Redesigning a minibinder against a Haemophilus influenzae transposase

The target is a putative REP-associated tyrosine transposase from Haemophilus influenzae: MSNYRRDFTKGGLYFFTIVLQDRTKSYLTDYINEFRSAYKQTCEHYPFETVAICILPDHIHLLMQLPENDDNYAIRIAYLKTQFTRQLPKECRQFNKNRQKYRESGIWQRRFWEHLIRDDKDLANHLDYIYYNPVKHGYVEVVKDWPYSSFHRDVKAEIYPEDWGGNPDLKIKGDI

The starting binder has 63 residues: MTIGERHLAYLQRQYRRALRAFVEAVASGEASEDEVRQRLVELIQAAEDLEEWEEALERQRRQ

Predicted starting complex, target first:
Amino acid sequence: MSNYRRDFTKGGLYFFTIVLQDRTKSYLTDYINEFRSAYKQTCEHYPFETVAICILPDHIHLLMQLPENDDNYAIRIAYLKTQFTRQLPKECRQFNKNRQKYRESGIWQRRFWEHLIRDDKDLANHLDYIYYNPVKHGYVEVVKDWPYSSFHRDVKAEIYPEDWGGNPDLKIKGDI
Amino acid sequence: MTIGERHLAYLQRQYRRALRAFVEAVASGEASEDEVRQRLVELIQAAEDLEEWEEALERQRRQ
């Protein structure tokens, strides 16, 4: 459970769920170095603060704090998606004959879930959801074993105990 | 030129490249059905990437 306080008056603190079009693929973790590069480039060109992130094989959960004078999260997400996609092998973009619509052949779902964080309780709930998500999906048995999240950073900052067990009954909108 | 304008130019170039490749595949009469479908998928993806970026830039201008 998070204990730190947050200033919600800047350009907004948003929760996002961003999902691959083909949920059977694991591109985000298979190409984690390429994702990290795309993420860094996006932050450099369109600054924001990463309050929390969890990178799953087929989707990302992200808490993004926008700066006071630039609340355009759409430009940040669009840029991130493109910078990652352009680093993928061409085979990842091959037409899937089992699909009936050409628009379903892209790397990413066009739409993403977005939620403006309202207060400290809302923030704590979304942090808990983000960090428990790999256990919820069955990738690991315990939260600390998932390497692709900001959980370990938050343990070092004493926001979470290392052996934190999660909040498995927690329900949020944008759950997948 | 801004980063936004440079990235727009990049996406426009990808779109034009994909369009040319699709038209050439169809017009040659030598491309397989699978090849033509692949060029069409690439063209649609390039068009959607360009549209998404244009919408994001428009939001920035409305601020």

The site spans helices and loops. On the helical side, binder Trp53 lies against target Tyr46, Ile75, Ala78 and Tyr79, with the binder's first helix alongside. The second helix also covers target loop residues Phe95 and Tyr102 and pairs glutamates with target Lys81, Arg103 and Arg110. All structures and outcomes here are computed, and none has been confirmed by experiment.

Each trial changes binder residues in the working design, meaning the best one so far.

1. Were the binder to take on Gln45→Asp/Leu50→Val/Leu57→Ile, the predicted result would be a loss of binding. In the second helix, Gln45 hydrogen-bonds to the backbone of target Ser105, while the two leucines make little or no target contact. The variant cannot be placed reliably, and no single change can be blamed.

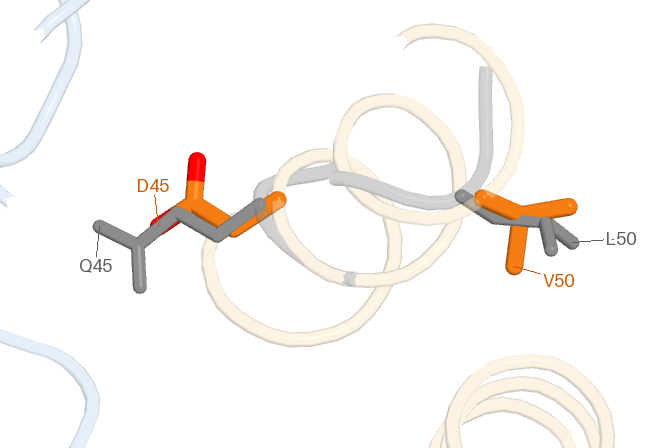
Gln45→Asp/Leu50→Val, with the old binder overlaid on the new pose, old side chains gray and new ones orange; target residues, blue in other close-ups, are too distant to draw. Here and below, any dashes link polar atoms that lie close in one sampled model; a bond that most other predictions lack is treated as absent in the text.

2. The model suggests that Gly4→Met/Gln38→Tyr/Gln45→Tyr leaves affinity lower than before. All three original residues make hydrogen bonds: Gly4, in the first helix, to target Tyr46, and the glutamines to target loop backbone. Bulkier replacements may disrupt these, but the new pose is too uncertain to tell.

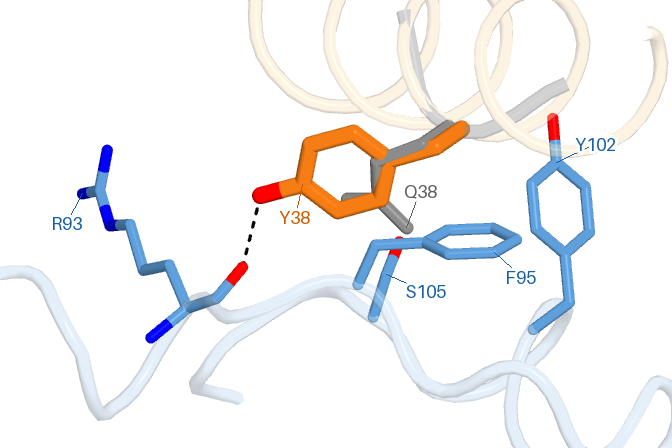
Gln38→Tyr near target Arg93, Phe95, Tyr102 and Ser105, with the old binder overlaid on the new pose.

3. Glu48→Asp is expected to leave the binder holding the target slightly more tightly. Midway along the second helix, the glutamate forms a salt bridge with target Arg103. Aspartate keeps it and adds target Arg110, so the shorter side chain seems to put the same charge in a better place. The change is kept.

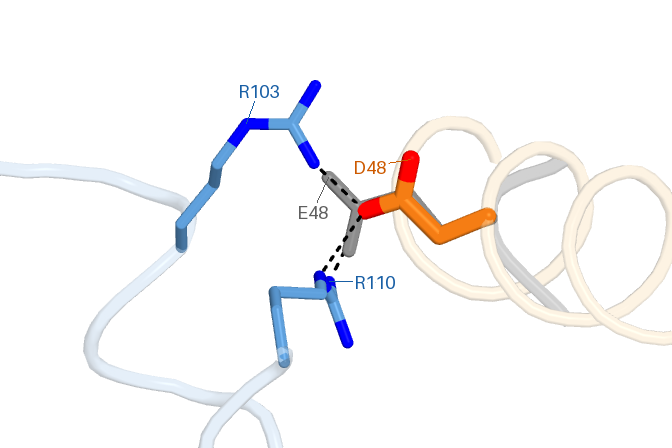
Glu48→Asp with target Arg103 and Arg110.

4. With Trp53→Met, the computed result would be weaker binding. The indole ring packs against target Tyr46, Ile75, Ala78 and Tyr79, whereas the methionine variant has no dependable pose. A thin, flexible side chain presumably cannot cover this patch as a broad ring does, even though both are hydrophobic.

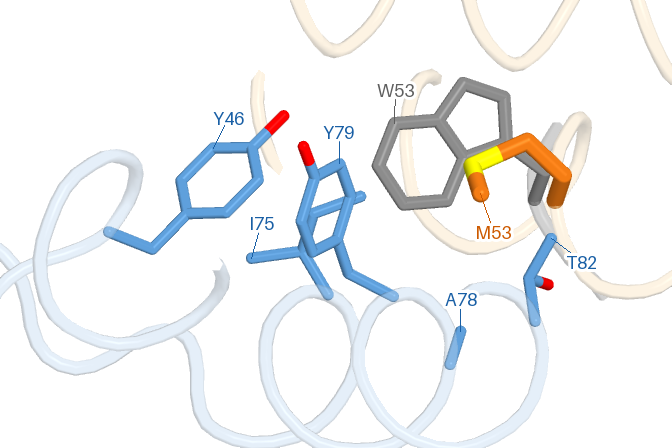
Trp53→Met with target Tyr46, Ile75, Ala78 and Tyr79.

5. According to the model, Arg37→Met lowers affinity. Early in the second helix, Arg37 rests against target Phe95 and Tyr102, and with methionine the binder's placement becomes uncertain. Arginine's flat, charged tip generally suits aromatic rings, which may be what methionine fails to replace.

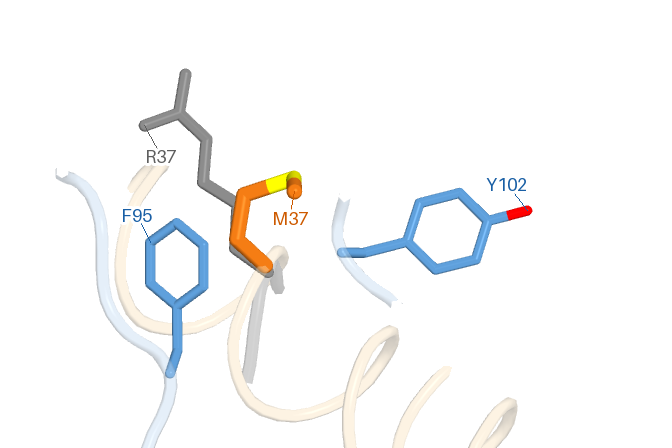
Arg37→Met with target Phe95 and Tyr102.

6. In the prediction, Gln45→Asn leaves the binder binding more tightly. The hydrogen bond to target Ser105 disappears, and asparagine only grazes the loop. Elsewhere, binder Asp49 and Glu52 gain salt bridges to target Arg110, and binder Arg59 meets target Phe8, so the benefit looks indirect. Asn45 joins the working design.

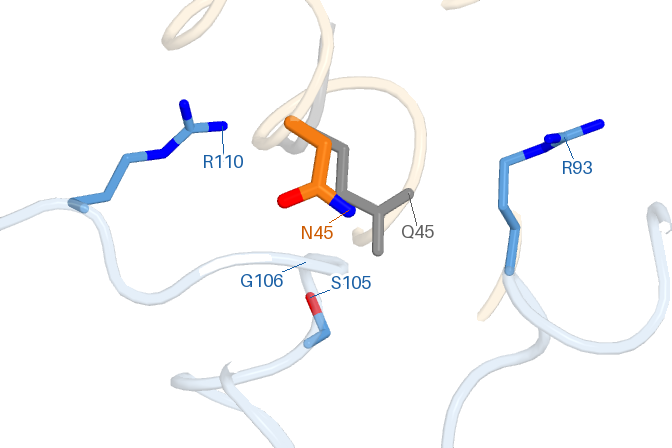
Gln45→Asn with target Ser105, Gly106 and Arg110.

7. Were the binder to adopt Asn45→Asp, a large loss of binding would be expected. Asparagine lightly touches target Ser105, Gly106 and Arg110, and the aspartate variant has no trustworthy pose. Their similar size points to the added charge as a problem in this particular design, though the contacts do not show why.

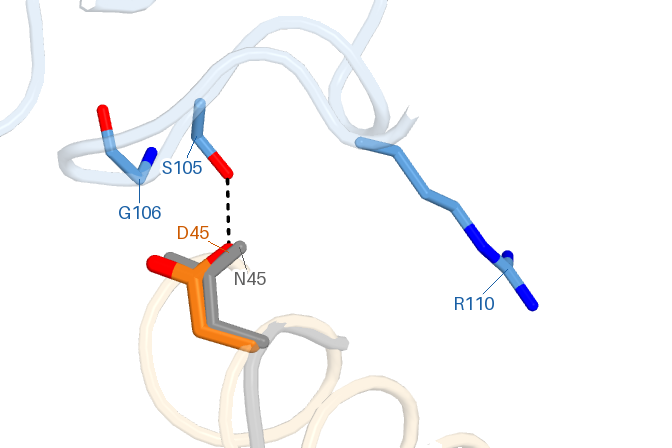
Asn45→Asp with target Ser105, Gly106 and Arg110.

8. The model suggests that Glu52→Trp leaves affinity far lower. Glu52 sits against target Ala78 and bridges to target Lys81 and Arg110. Tryptophan removes the charge and adds considerable bulk, either of which could explain why the binder no longer docks convincingly.

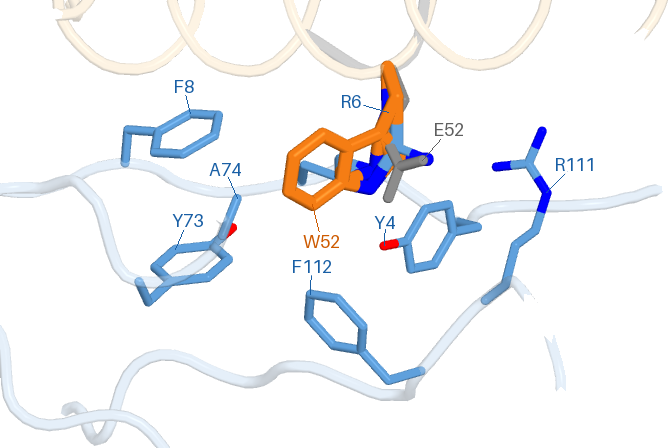
Glu52→Trp near target Tyr4, Arg6, Phe8 and Phe112, with the old binder overlaid on the new pose.

9. Ala56→Leu is predicted to leave the binder binding much less tightly. Late in the second helix, leucine keeps the backbone hydrogen bond to target Asn72 and touches target Ala74 as well as Ile75. However, binder Arg37, Val41 and Glu52 each lose a packing contact, as though the extra bulk shifts the helix.

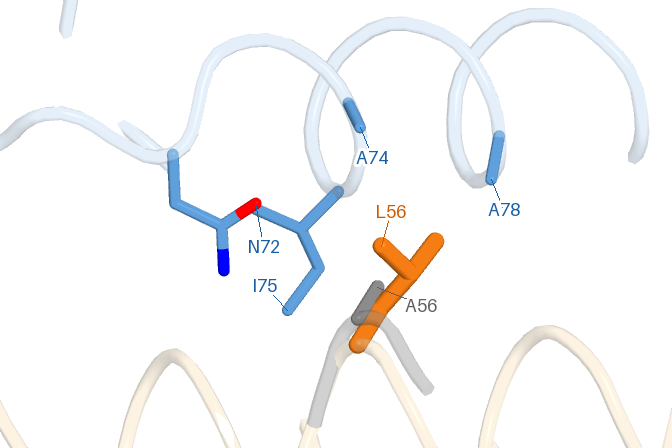
Ala56→Leu with target Asn72, Ala74, Ile75 and Ala78.

10. Taking on Gln63→Arg would bring a large loss of predicted binding. The terminal glutamine hydrogen-bonds to target Asp70 and Asp71. Arginine forms a salt bridge with the latter but approaches the like charge of target Lys10, while binder Asp49 and Glu52 lose their bridges to target Arg110. These costs apparently outweigh the new pairing.

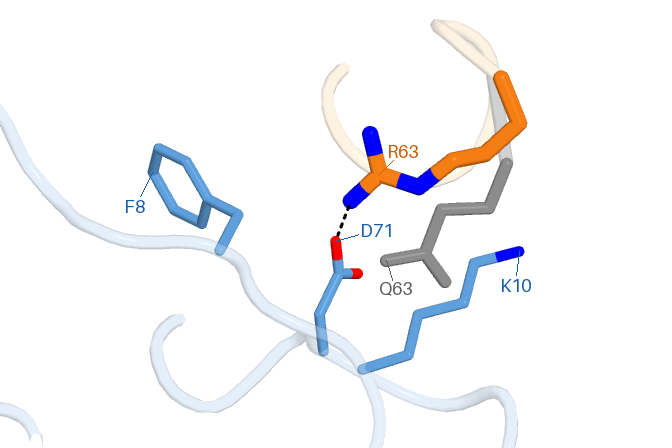
Gln63→Arg near target Phe8, Lys10 and Asp71, with the old binder overlaid on the new pose.

11. The model suggests, with some doubt, that Arg59→Tyr lowers affinity. Near the end of the second helix, a salt bridge to target Asp71 becomes a hydrogen bond, and contact with target Phe8 goes. Binder Glu52 also loses target Arg110, which new hydrogen bonds elsewhere may not offset.

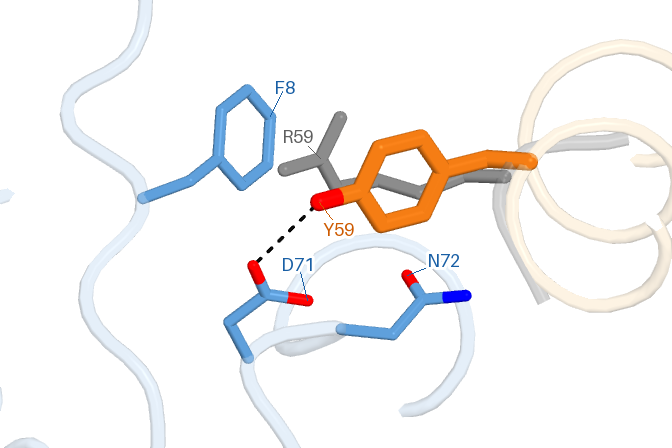
Arg59→Tyr with target Phe8, Asp71 and Asn72.

12. As modelled, Ala56→Phe leaves the binder holding on far less tightly. Alanine sits close against target Asn72 and Ile75, and phenylalanine yields no reliable pose. Together with the leucine result, this suggests there is little room here.

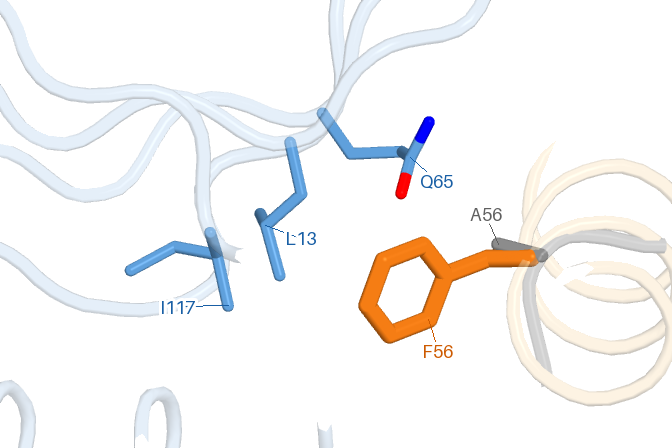
Ala56→Phe near target Leu13, Gln65 and Ile117, with the old binder overlaid on the new pose.

13. Were the binder to take on Ile44→Leu/Asp49→Tyr/Trp53→Tyr, predicted binding would stay about the same. Leu44 packs more fully against target Tyr102, and Tyr49 trades the salt bridge to target Arg110 for contacts with target Thr82, Thr85 and Trp108. Tyr53 hydrogen-bonds to target Tyr46 but covers less of the helical patch. Gains and losses may cancel, and the set is not kept.

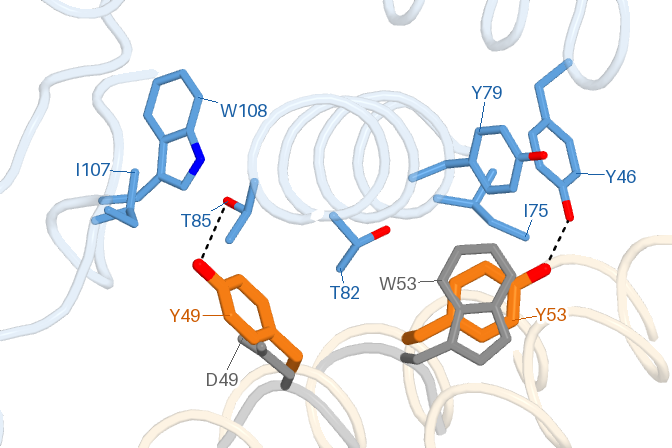
Asp49→Tyr/Trp53→Tyr with target Tyr46, Ile75, Thr82, Thr85 and Trp108.

14. The model puts affinity lower after Asn45→Gly. Neither residue makes much direct contact, but binder Asp49 and Glu52 lose the bridges to target Arg110 that arrive with asparagine. Simply shrinking this side chain therefore seems insufficient, and glycine may also loosen the helix.

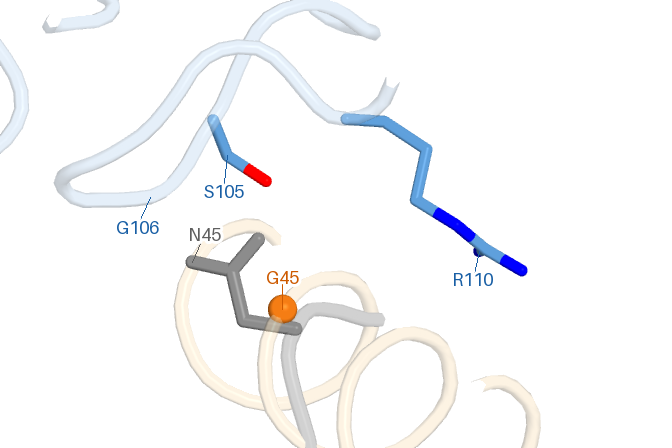
Asn45→Gly with target Ser105, Gly106 and Arg110.

15. Gly4→Asp/Ile44→Leu/Glu55→Arg is expected to leave the binder binding far more tightly. Where glycine only brushes target Tyr46, Asp4 packs against it and forms a hydrogen bond, and binder Ile3 gains contact with it too. Leu44 firms up contact with target Tyr102, while position 55 has no steady partner before or after. All three are carried forward, and their shares of the gain cannot be separated.

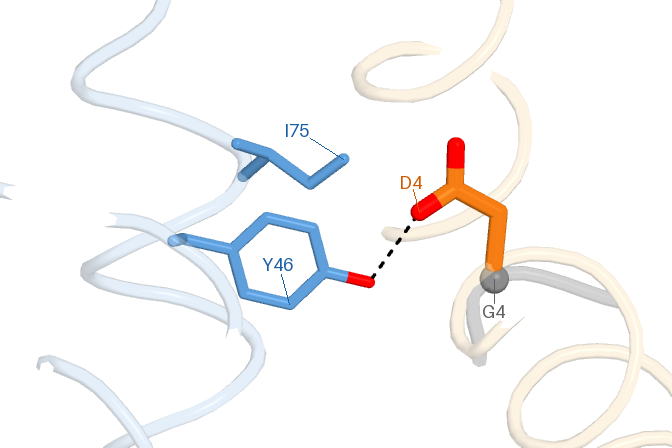
Gly4→Asp with target Tyr46 and Ile75.

16. Were this working design to take on Asn45→Asp, the computed result would be essentially no change in binding. Asn45 now makes a backbone hydrogen bond with target Arg110. Aspartate retains it and adds a salt bridge, but binder Asp48 loses its bridge to target Arg103. Asn45 stays. The contrast with trial 7 suggests that a change's cost depends on the surrounding design.

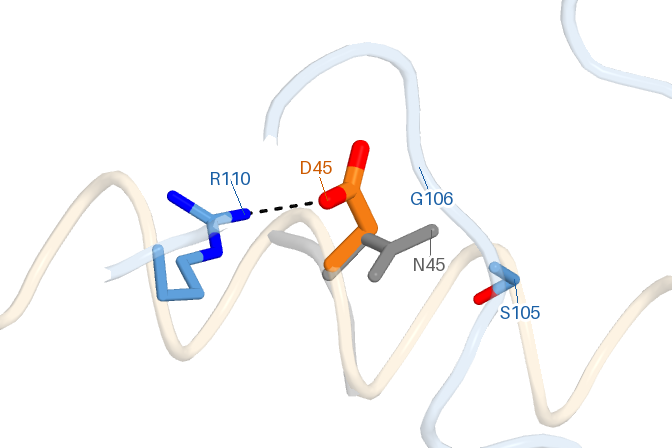
Asn45→Asp beside target Ser105, Gly106 and Arg110.

17. The model suggests that Arg59→Thr leaves affinity about where it was. In this design arginine only packs against target Asn72, and threonine does so too while also touching target Phe8. With no salt bridge at stake, there seems little to lose. Arg59 remains.

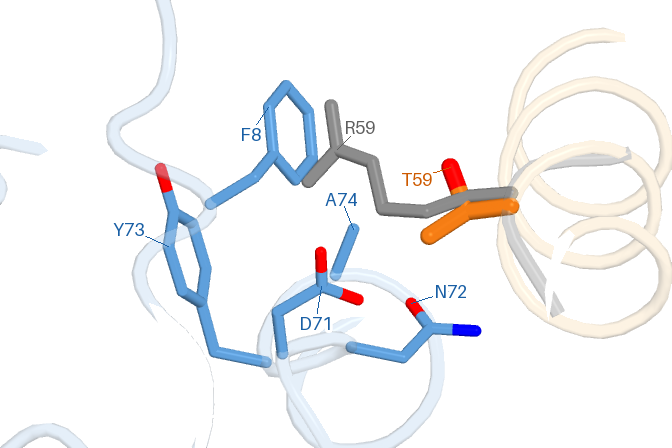
Arg59→Thr with target Phe8, Asp71 and Asn72.

18. In the prediction, Tyr10→Trp/Val41→Glu/Arg59→Glu leaves the binder binding about as tightly. Trp10, in the first helix, keeps target Arg86 and adds target Thr82. Glu41 gains a hydrogen bond to target Ser105 but loses target Tyr102, and Glu59 sits near the like charge of target Asp71. The effects may balance, and none of the changes is kept.

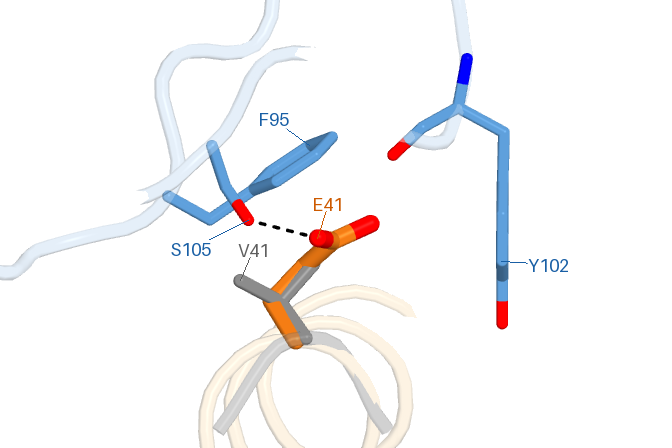
Val41→Glu with target Phe95, Tyr102 and Ser105.

19. With Asn45→Tyr, the predicted result would be little change in binding. Tyrosine preserves the backbone hydrogen bond with target Arg110 and adds packing against target Thr85, Gly106 and Arg110. The contacts do not explain why this brings no gain, and Asn45 is retained.

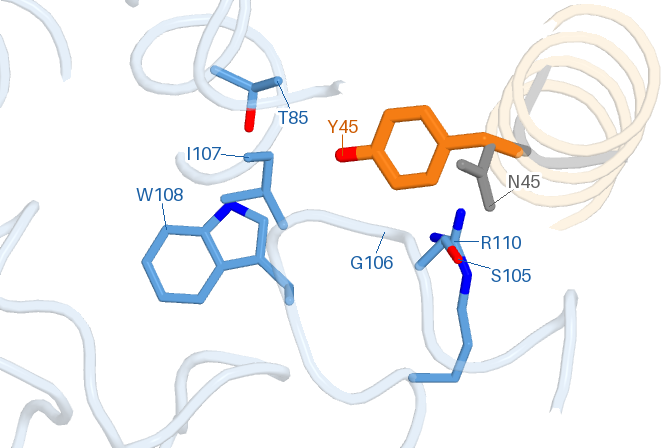
Asn45→Tyr with target Thr85, Gly106 and Arg110.

The best design overall comes from trial 15. It carries Gly4→Asp/Ile44→Leu/Gln45→Asn/Glu48→Asp/Glu55→Arg, has a confidently modelled interface, and is predicted to bind far better than the start.

Its sequence is: MTIDERHLAYLQRQYRRALRAFVEAVASGEASEDEVRQRLVELLNAADDLEEWERALERQRRQ

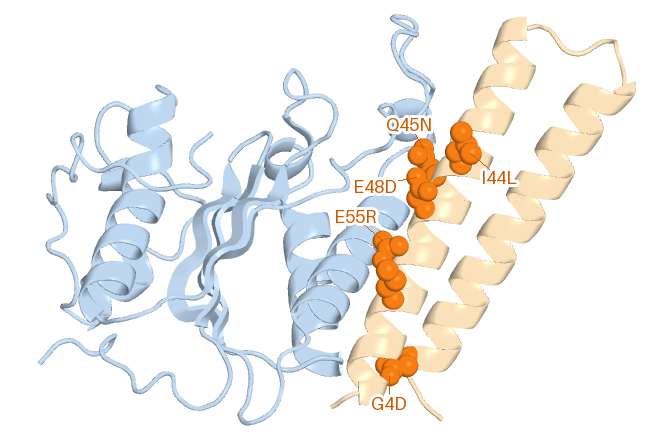
The whole final complex, with the target pale blue, the binder pale orange and side chains that differ from the start as orange spheres.

The predictions favor a binder that covers both aromatic regions of this target and offers acids to its basic residues. On the helical side, that means a broad ring at binder position 53, with tryptophan preferred to methionine and tyrosine tolerated in one combination, and a small residue such as alanine at 56. Binder Ile3, Asp4 and His7 extend the contact around target Tyr46 and Tyr79. Over target Phe95 and Tyr102, the favored binder has Arg37 and aliphatic residues at 40, 41 and 44, with Gln38 bonding to the loop backbone. Asp4, Leu44 and Arg55 are supported only as a group.

Binder Asp48, Asp49 and Glu52 converge on target Arg110 and between them also engage target Arg103 and Lys81. Asparagine at binder position 45 appears to help this arrangement, although the final design tolerates aspartate or tyrosine there, as it does threonine at 59. The predictions argue against bulk at 56, tryptophan at 52, methionine at 37, glycine at 45 and arginine in place of the terminal Gln63. A new local contact can coincide with losses far along the helix, so judge each change across the whole interface.